# Interface mutations in a nanobody designed against Protein yippee-like

The target is Protein yippee-like, from Euteleostomi.

Target sequence: MVKLTKAKTFQAYLDSCHRRYSCVHCRAHLANHDDLISKSFQGSQGRAYLFNSVVNVGCGPAEERLLLTGLHAVADIYCENCHTTLGWKYEQAFELSQKYKEGKFIIELSHMIKDNGWD

Starting nanobody, numbered sequentially along the chain: QVQLQESGGGLVQTGGSLRLSCKASGRTENIDVRAWSRQAPGKQREFVASIRISSGSTYYSGSVKGRFTVSRDNAKETVYLQMNDLKPEDSAVYYCAADYLYRIGGLPDYKYYWGRGTQVTVSS

A model of the two together, with the target as the first chain:
Amino acid sequence: MVKLTKAKTFQAYLDSCHRRYSCVHCRAHLANHDDLISKSFQGSQGRAYLFNSVVNVGCGPAEERLLLTGLHAVADIYCENCHTTLGWKYEQAFELSQKYKEGKFIIELSHMIKDNGWD
Amino acid sequence: QVQLQESGGGLVQTGGSLRLSCKASGRTENIDVRAWSRQAPGKQREFVASIRISSGSTYYSGSVKGRFTVSRDNAKETVYLQMNDLKPEDSAVYYCAADYLYRIGGLPDYKYYWGRGTQVTVSS
């Protein structure tokens, strides 16, 4: 009989990820490093990373916002475990060159930590 | 409430230059991104260039990069678009825009504003 020894504290776990990011406040898993698209983004509180997908993340309503790269529809995102603000999700980009962002997630570095498989 | 007023448009020959200005007035203290867009007849409005007021960081669309320069004068609440080596396809109404951030309670509330536009016509 196999017995689970770790109690769950949030909905989704990235236990098999080689390198992952977790919420700085509650340690809920947020993203696999293999889903990182770009480190070259900027949020209101510093640098931000663009991810293809995330876990344990809720979205608010989408609103149009003028970003440095033009008009976008974005939704704020939050940790589902502790409800801290994380960043935003791109719902729509109105510039053709920016369409690669649609459906992708920004998490600001100040809201996450690296917590598995990092050197 | 923020008002944006563009100026400096006009008629110019191919290869020429113009400098557009956009003055912001009203409650401007929470503006961080200022931008230029343009719209030619029968086309959708397209992004041209932007500047982050707090850092001076700039971004340009591929069609204008190397020819246009956006700049700021924070004391005058004004941003500029220097347009060099103008081409007929640059003819459009040029709009400036600002992304105004309201911070009420916990979550930010963003509004964006457009000016009325200024016509740029580039003759061949």

The structures and binding effects described here all come from computation, and none has been measured.

1. Ser57Gln, Tyr59Leu and Arg103Trp together are predicted to diminish binding relative to the starting design, which remains the incumbent. The binder's Tyr59, in CDR2, lies against target Leu68 and Thr69 and hydrogen-bonds to target Gln98, whereas Ser57 (CDR2) and Arg103 (CDR3) only graze the target. Losing the tyrosine's ring and hydroxyl is a plausible cause, but the mutations are not separated and the variant has no reliable pose.

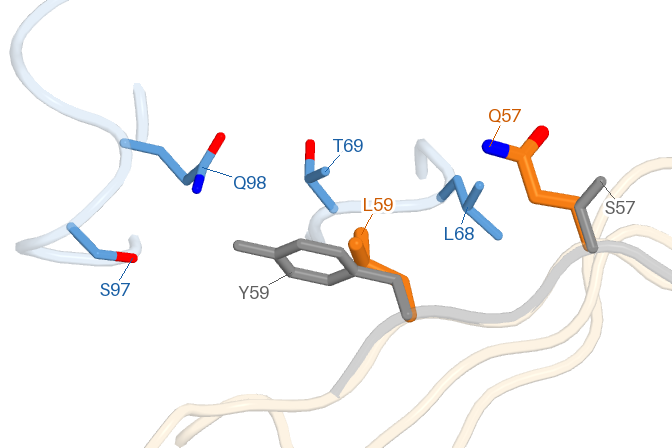
Tyr59Leu and Ser57Gln are laid onto the earlier design's pose, with old side chains gray, new ones orange, and target Leu68, Thr69, Ser97 and Gln98 blue. Each close-up shows one of several predicted models, with close polar atoms joined by dashes; the text follows the consensus of the predictions, so the two can differ.

2. The combination of Ser50Phe, Leu107Met and Asp109His is inferior by the score. Ser50, in CDR2, touches target Leu68 and hydrogen-bonds to its backbone, a role for which bulky phenylalanine, lacking a hydroxyl, seems ill suited. In CDR3, Leu107 is peripheral and Asp109 sits near the like-charged target Glu63. Any relief of that repulsion is not enough to give a confidently placed complex.

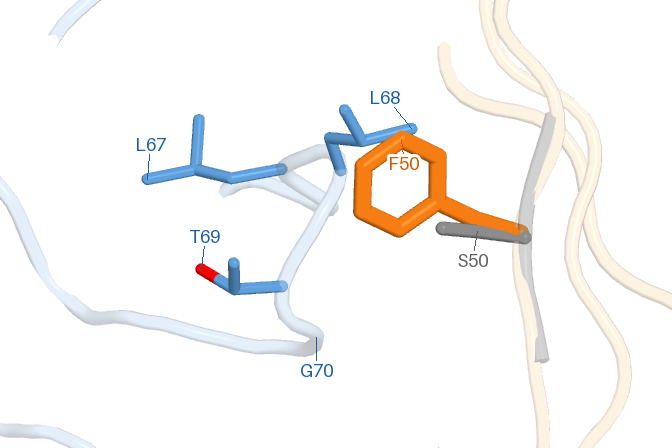
Ser50Phe is superimposed on the earlier pose beside target Leu67, Leu68, Thr69 and Gly70.

3. Asp99Gln, in CDR3, is a predicted loss. The aspartate forms a salt bridge with target Arg65 and rests against target Leu66. Glutamine stays polar but gives up the charge, which may explain why no dependable pose emerges in this background.

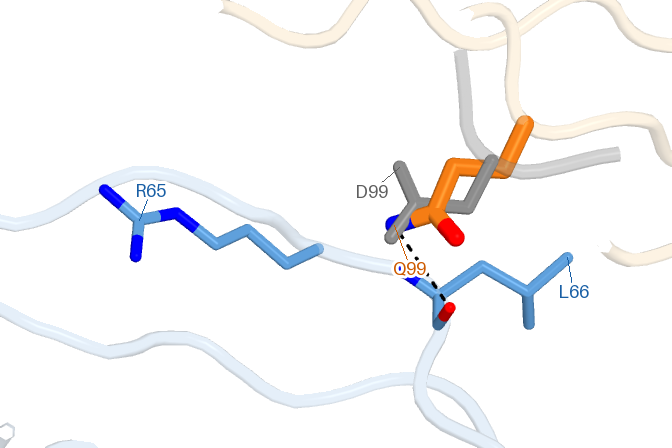
Asp99Gln is shown with target Arg65 and Leu66.

4. Asp99Ile is expected to reduce affinity. A branched hydrocarbon could in principle suit target Leu66, but it offers target Arg65 no polar partner. The variant cannot be placed with confidence, so there is no evidence of compensating packing.

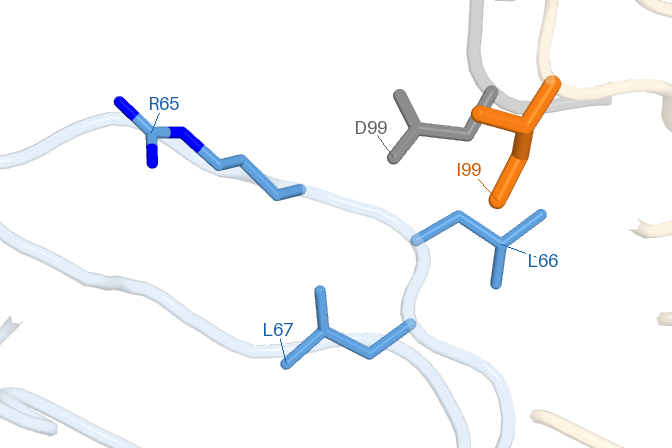
Asp99Ile appears beside target Arg65, Leu66 and Leu67.

5. Ile51Met, Tyr59Leu and Tyr110Gln are jointly predicted to be damaging. Ile51, in CDR2, hardly reaches the target, but Tyr59 covers target Leu68 and Thr69, and Tyr110 of CDR3 lies against target Arg65. Removing both rings probably costs interface area, although the new contacts cannot be determined.

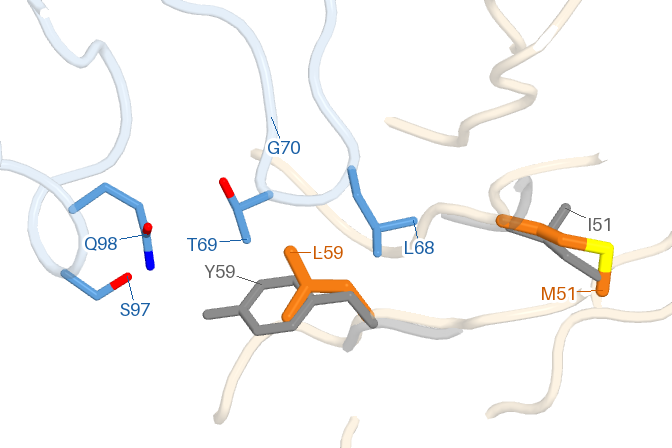
Tyr59Leu and Ile51Met are overlaid on the earlier pose near target Leu68, Thr69 and Gln98.

6. Asp99Leu is inferior to the incumbent by the score. Like isoleucine, leucine forfeits the salt bridge to target Arg65 and leaves the pose uncertain. Hydrophobicity alone, with either shape, appears to be a poor substitute for a polar interaction here.

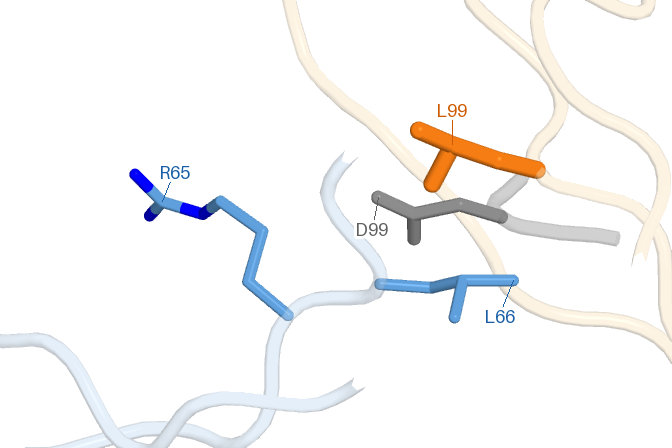
Asp99Leu is drawn next to target Arg65 and Leu66.

7. Ala35Val, in CDR1, is predicted to diminish binding. The alanine's methyl group already meets target Leu66. Valine yields no trustworthy pose, suggesting that there is little room for a branched side chain.

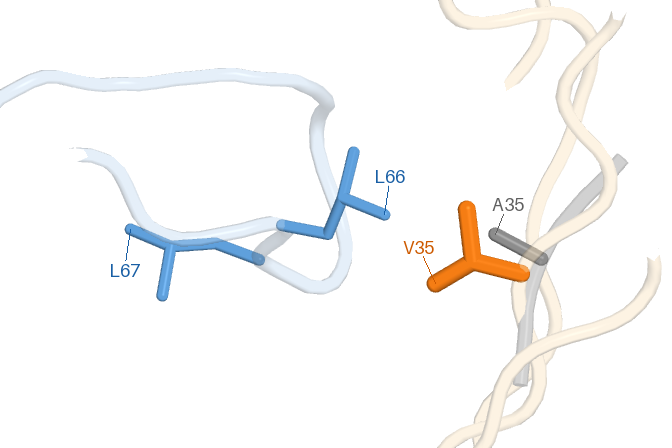
Ala35Val is shown with target Leu66 and Leu67.

8. Val33Ile, also in CDR1, is predicted to boost binding, and the variant becomes the incumbent. Valine contacts target Leu67 and Leu68, while isoleucine contacts target Leu66 and Leu68. The extra carbon preserves the hydrophobic, branched character and probably fits this run of leucines more fully.

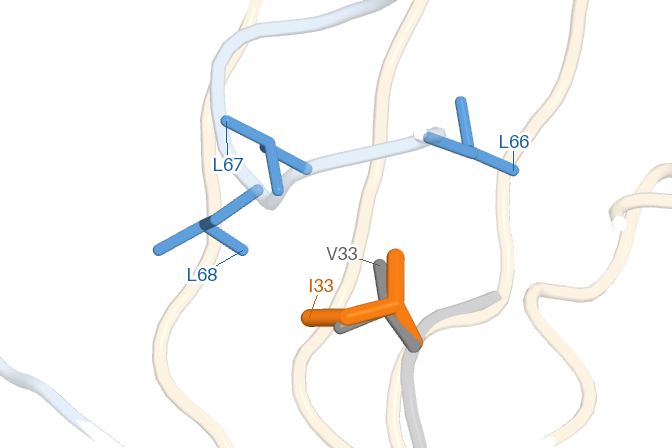
Val33Ile appears with target Leu66, Leu67 and Leu68.

9. Ser50Thr, Tyr59Gly and Tyr110Met produce a large predicted loss. In this incumbent, Tyr59 hydrogen-bonds to target Ser97 and Gln98 as well as covering target Leu68 and Thr69, and glycine has no side chain to do either. Threonine adds bulk at binder position 50, and methionine replaces the ring against target Arg65. With the pose unresolved, the share of each is unknown.

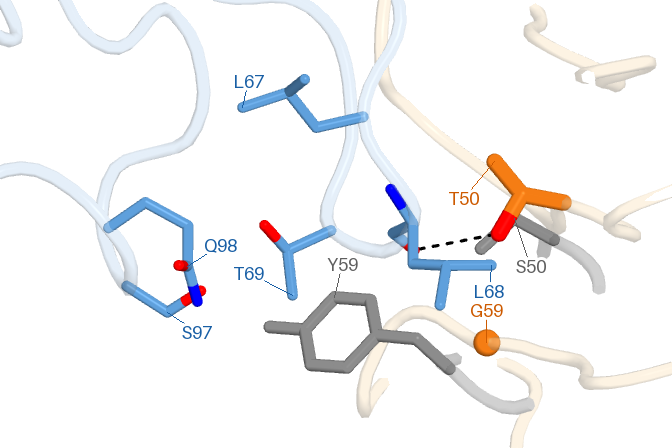
Tyr59Gly and Ser50Thr are shown near target Leu68, Thr69, Ser97 and Gln98.

10. Tyr112Leu, in CDR3, is expected to reduce affinity. The tyrosine hydrogen-bonds to target Glu64 and packs against it and target Leu66 and Leu71. Leucine keeps only the Leu66 contact. The binder's Leu107 gains a contact with target Thr85, apparently too little to compensate.

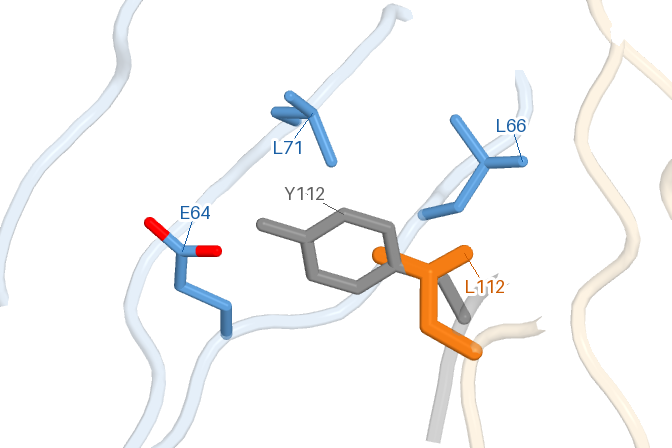
Tyr112Leu is drawn with target Glu64, Leu66 and Leu71.

11. Arg34Leu, Asp99Gln and Leu107Thr together are superior by the score, and all three are carried forward. Gln99 trades the salt bridge to target Arg65 for a hydrogen bond to the backbone of target Leu66, while still resting against that residue. Binder positions 34 (CDR1) and 107 make no lasting target contact before or after. Elsewhere, Ile33 picks up target Leu67, Asp109 is no longer close to target Glu63, and Tyr112 loses target Leu66. Because Asp99Gln alone is a predicted loss in trial 3, its effect may depend on Ile33 or the accompanying mutations, and none can be credited individually.

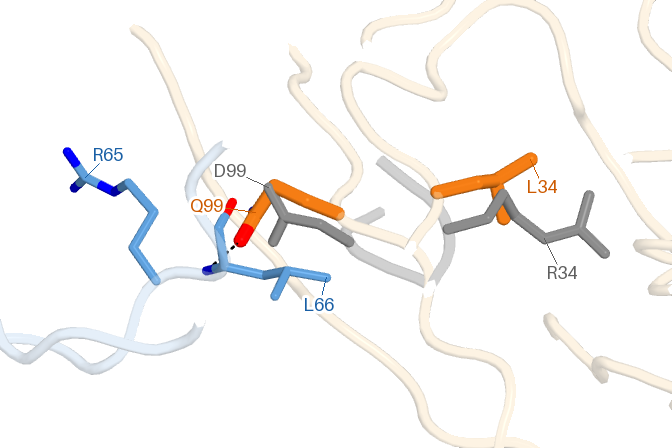
Asp99Gln and Arg34Leu are shown with target Arg65 and Leu66.

12. Tyr59Arg, Ala97Asn and Arg103Tyr are predicted to be severely damaging. In CDR3 of the incumbent, Arg103 now hydrogen-bonds to target Ser44, and Ala97 just brushes target Leu66. The variant has no reliable pose. Disturbing that hydrogen bond and introducing a charge where Tyr59 meets target Leu68 may both contribute.

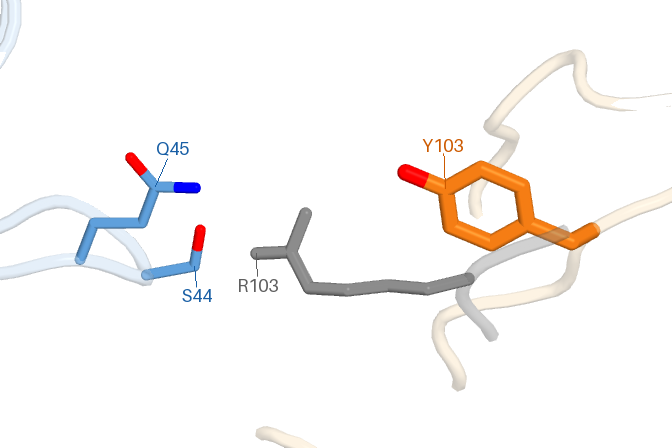
Arg103Tyr is laid onto the earlier pose beside target Ser44 and Gln45.

13. With Glu29Ser, Asp32Ser and Arg103Tyr, the design is far inferior by the score. The two CDR1 acids have no persistent target contact, so suspicion falls on the bond from Arg103 to target Ser44. The new complex is uncertain, however, and indirect effects on loop shape or charge remain possible.

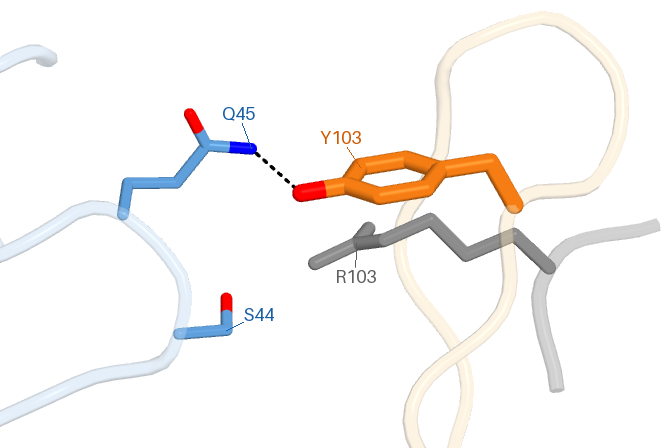
Arg103Tyr appears with target Ser44 and Gln45.

14. Tyr112Leu, made on the current incumbent, is a predicted gain and is retained. Here the tyrosine hydrogen-bonds to target Glu64 and touches it and target Leu71, but no longer reaches target Leu66. Leucine exchanges those interactions for packing against Leu66. The mutation thus restores a contact that it merely preserves in trial 10, which may account for the opposite outcomes.

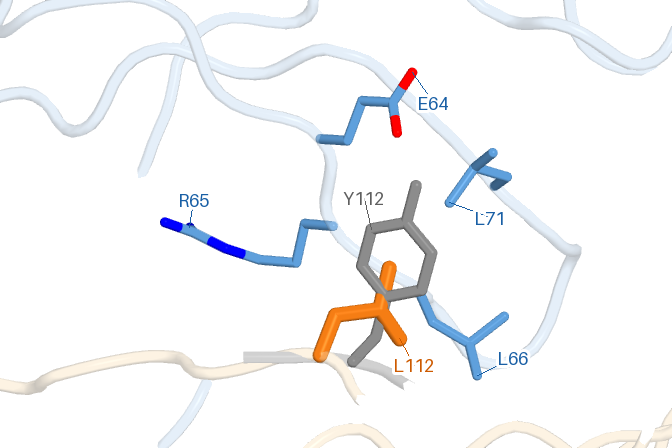
Tyr112Leu is shown among target Glu64, Arg65, Leu66 and Leu71.

15. Ser50Val, Tyr59Phe and Pro108Met are expected to reduce affinity sharply. The first two remove the hydroxyls that bond to the target's Leu68 backbone and Gln98, and the third replaces a rigid CDR3 residue lying against target Thr85. No pose is dependable, but the result suggests that nonpolar packing alone does not suffice in CDR2, unless the proline accounts for the loss.

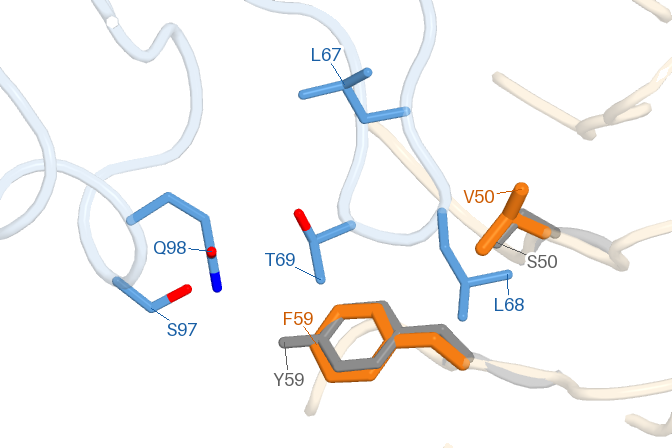
Tyr59Phe and Ser50Val are overlaid on the earlier pose near target Leu68, Thr69 and Gln98.

16. Leu101Val, in CDR3, is predicted to be tolerated, with essentially no change, and the incumbent stands. Leucine touches target Ser44, whereas the shorter valine makes no consistent contact. This meeting of a hydrocarbon with a small polar residue seems to contribute little.

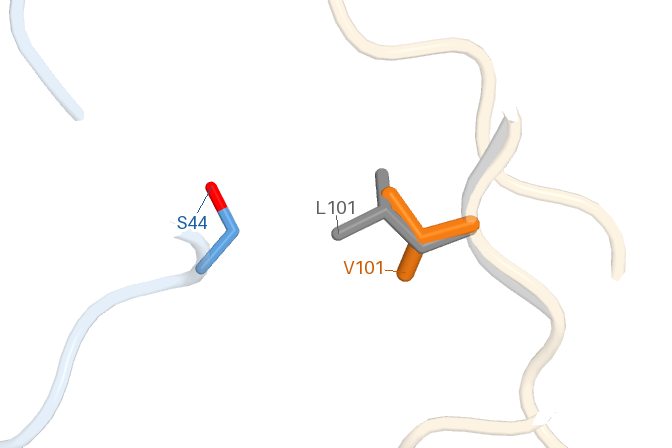
Leu101Val is drawn beside target Ser44.

The best design is that of trial 14, carrying Val33Ile, Arg34Leu, Asp99Gln, Leu107Thr and Tyr112Leu. It is far superior to the starting design by the score, and its interface is predicted with moderate confidence.

Final sequence: QVQLQESGGGLVQTGGSLRLSCKASGRTENIDILAWSRQAPGKQREFVASIRISSGSTYYSGSVKGRFTVSRDNAKETVYLQMNDLKPEDSAVYYCAAQYLYRIGGTPDYKLYWGRGTQVTVSS

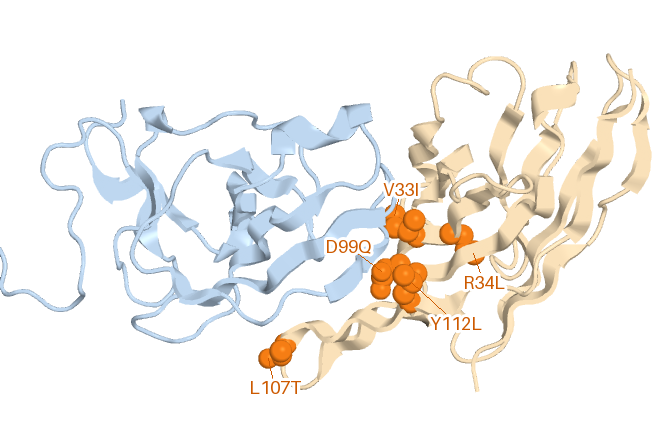
The whole final complex shows the target in pale blue and the binder in pale orange, with side chains that differ from the start as orange spheres.

The predictions favor a binder that covers the target's Leu66, Leu67 and Leu68 with closely fitted side chains while hydrogen-bonding to the backbone of that stretch. For packing, they favor isoleucine at binder position 33, a small alanine at 35 and, once the other mutations are present, leucine at 112. The binder's Ser50 and Gln99 supply the backbone bonds. Around this center, binder Tyr59 combines a ring against target Leu68 and Thr69 with a hydroxyl for target Gln98, Arg103 engages target Ser44 and Gln45, and Tyr110 lies against target Arg65. Framework Phe47, never varied, contacts target Thr69, Gly70 and Glu95.

The predictions disfavor valine at binder position 35 and aliphatic residues at 99. They also disfavor every variant that replaces Ser50, Tyr59, Arg103 or Tyr110, although that evidence comes only from combined mutations. The preferences at 99 and 112 are conditional, so a mutation rejected in one background can merit another trial once the interface has changed.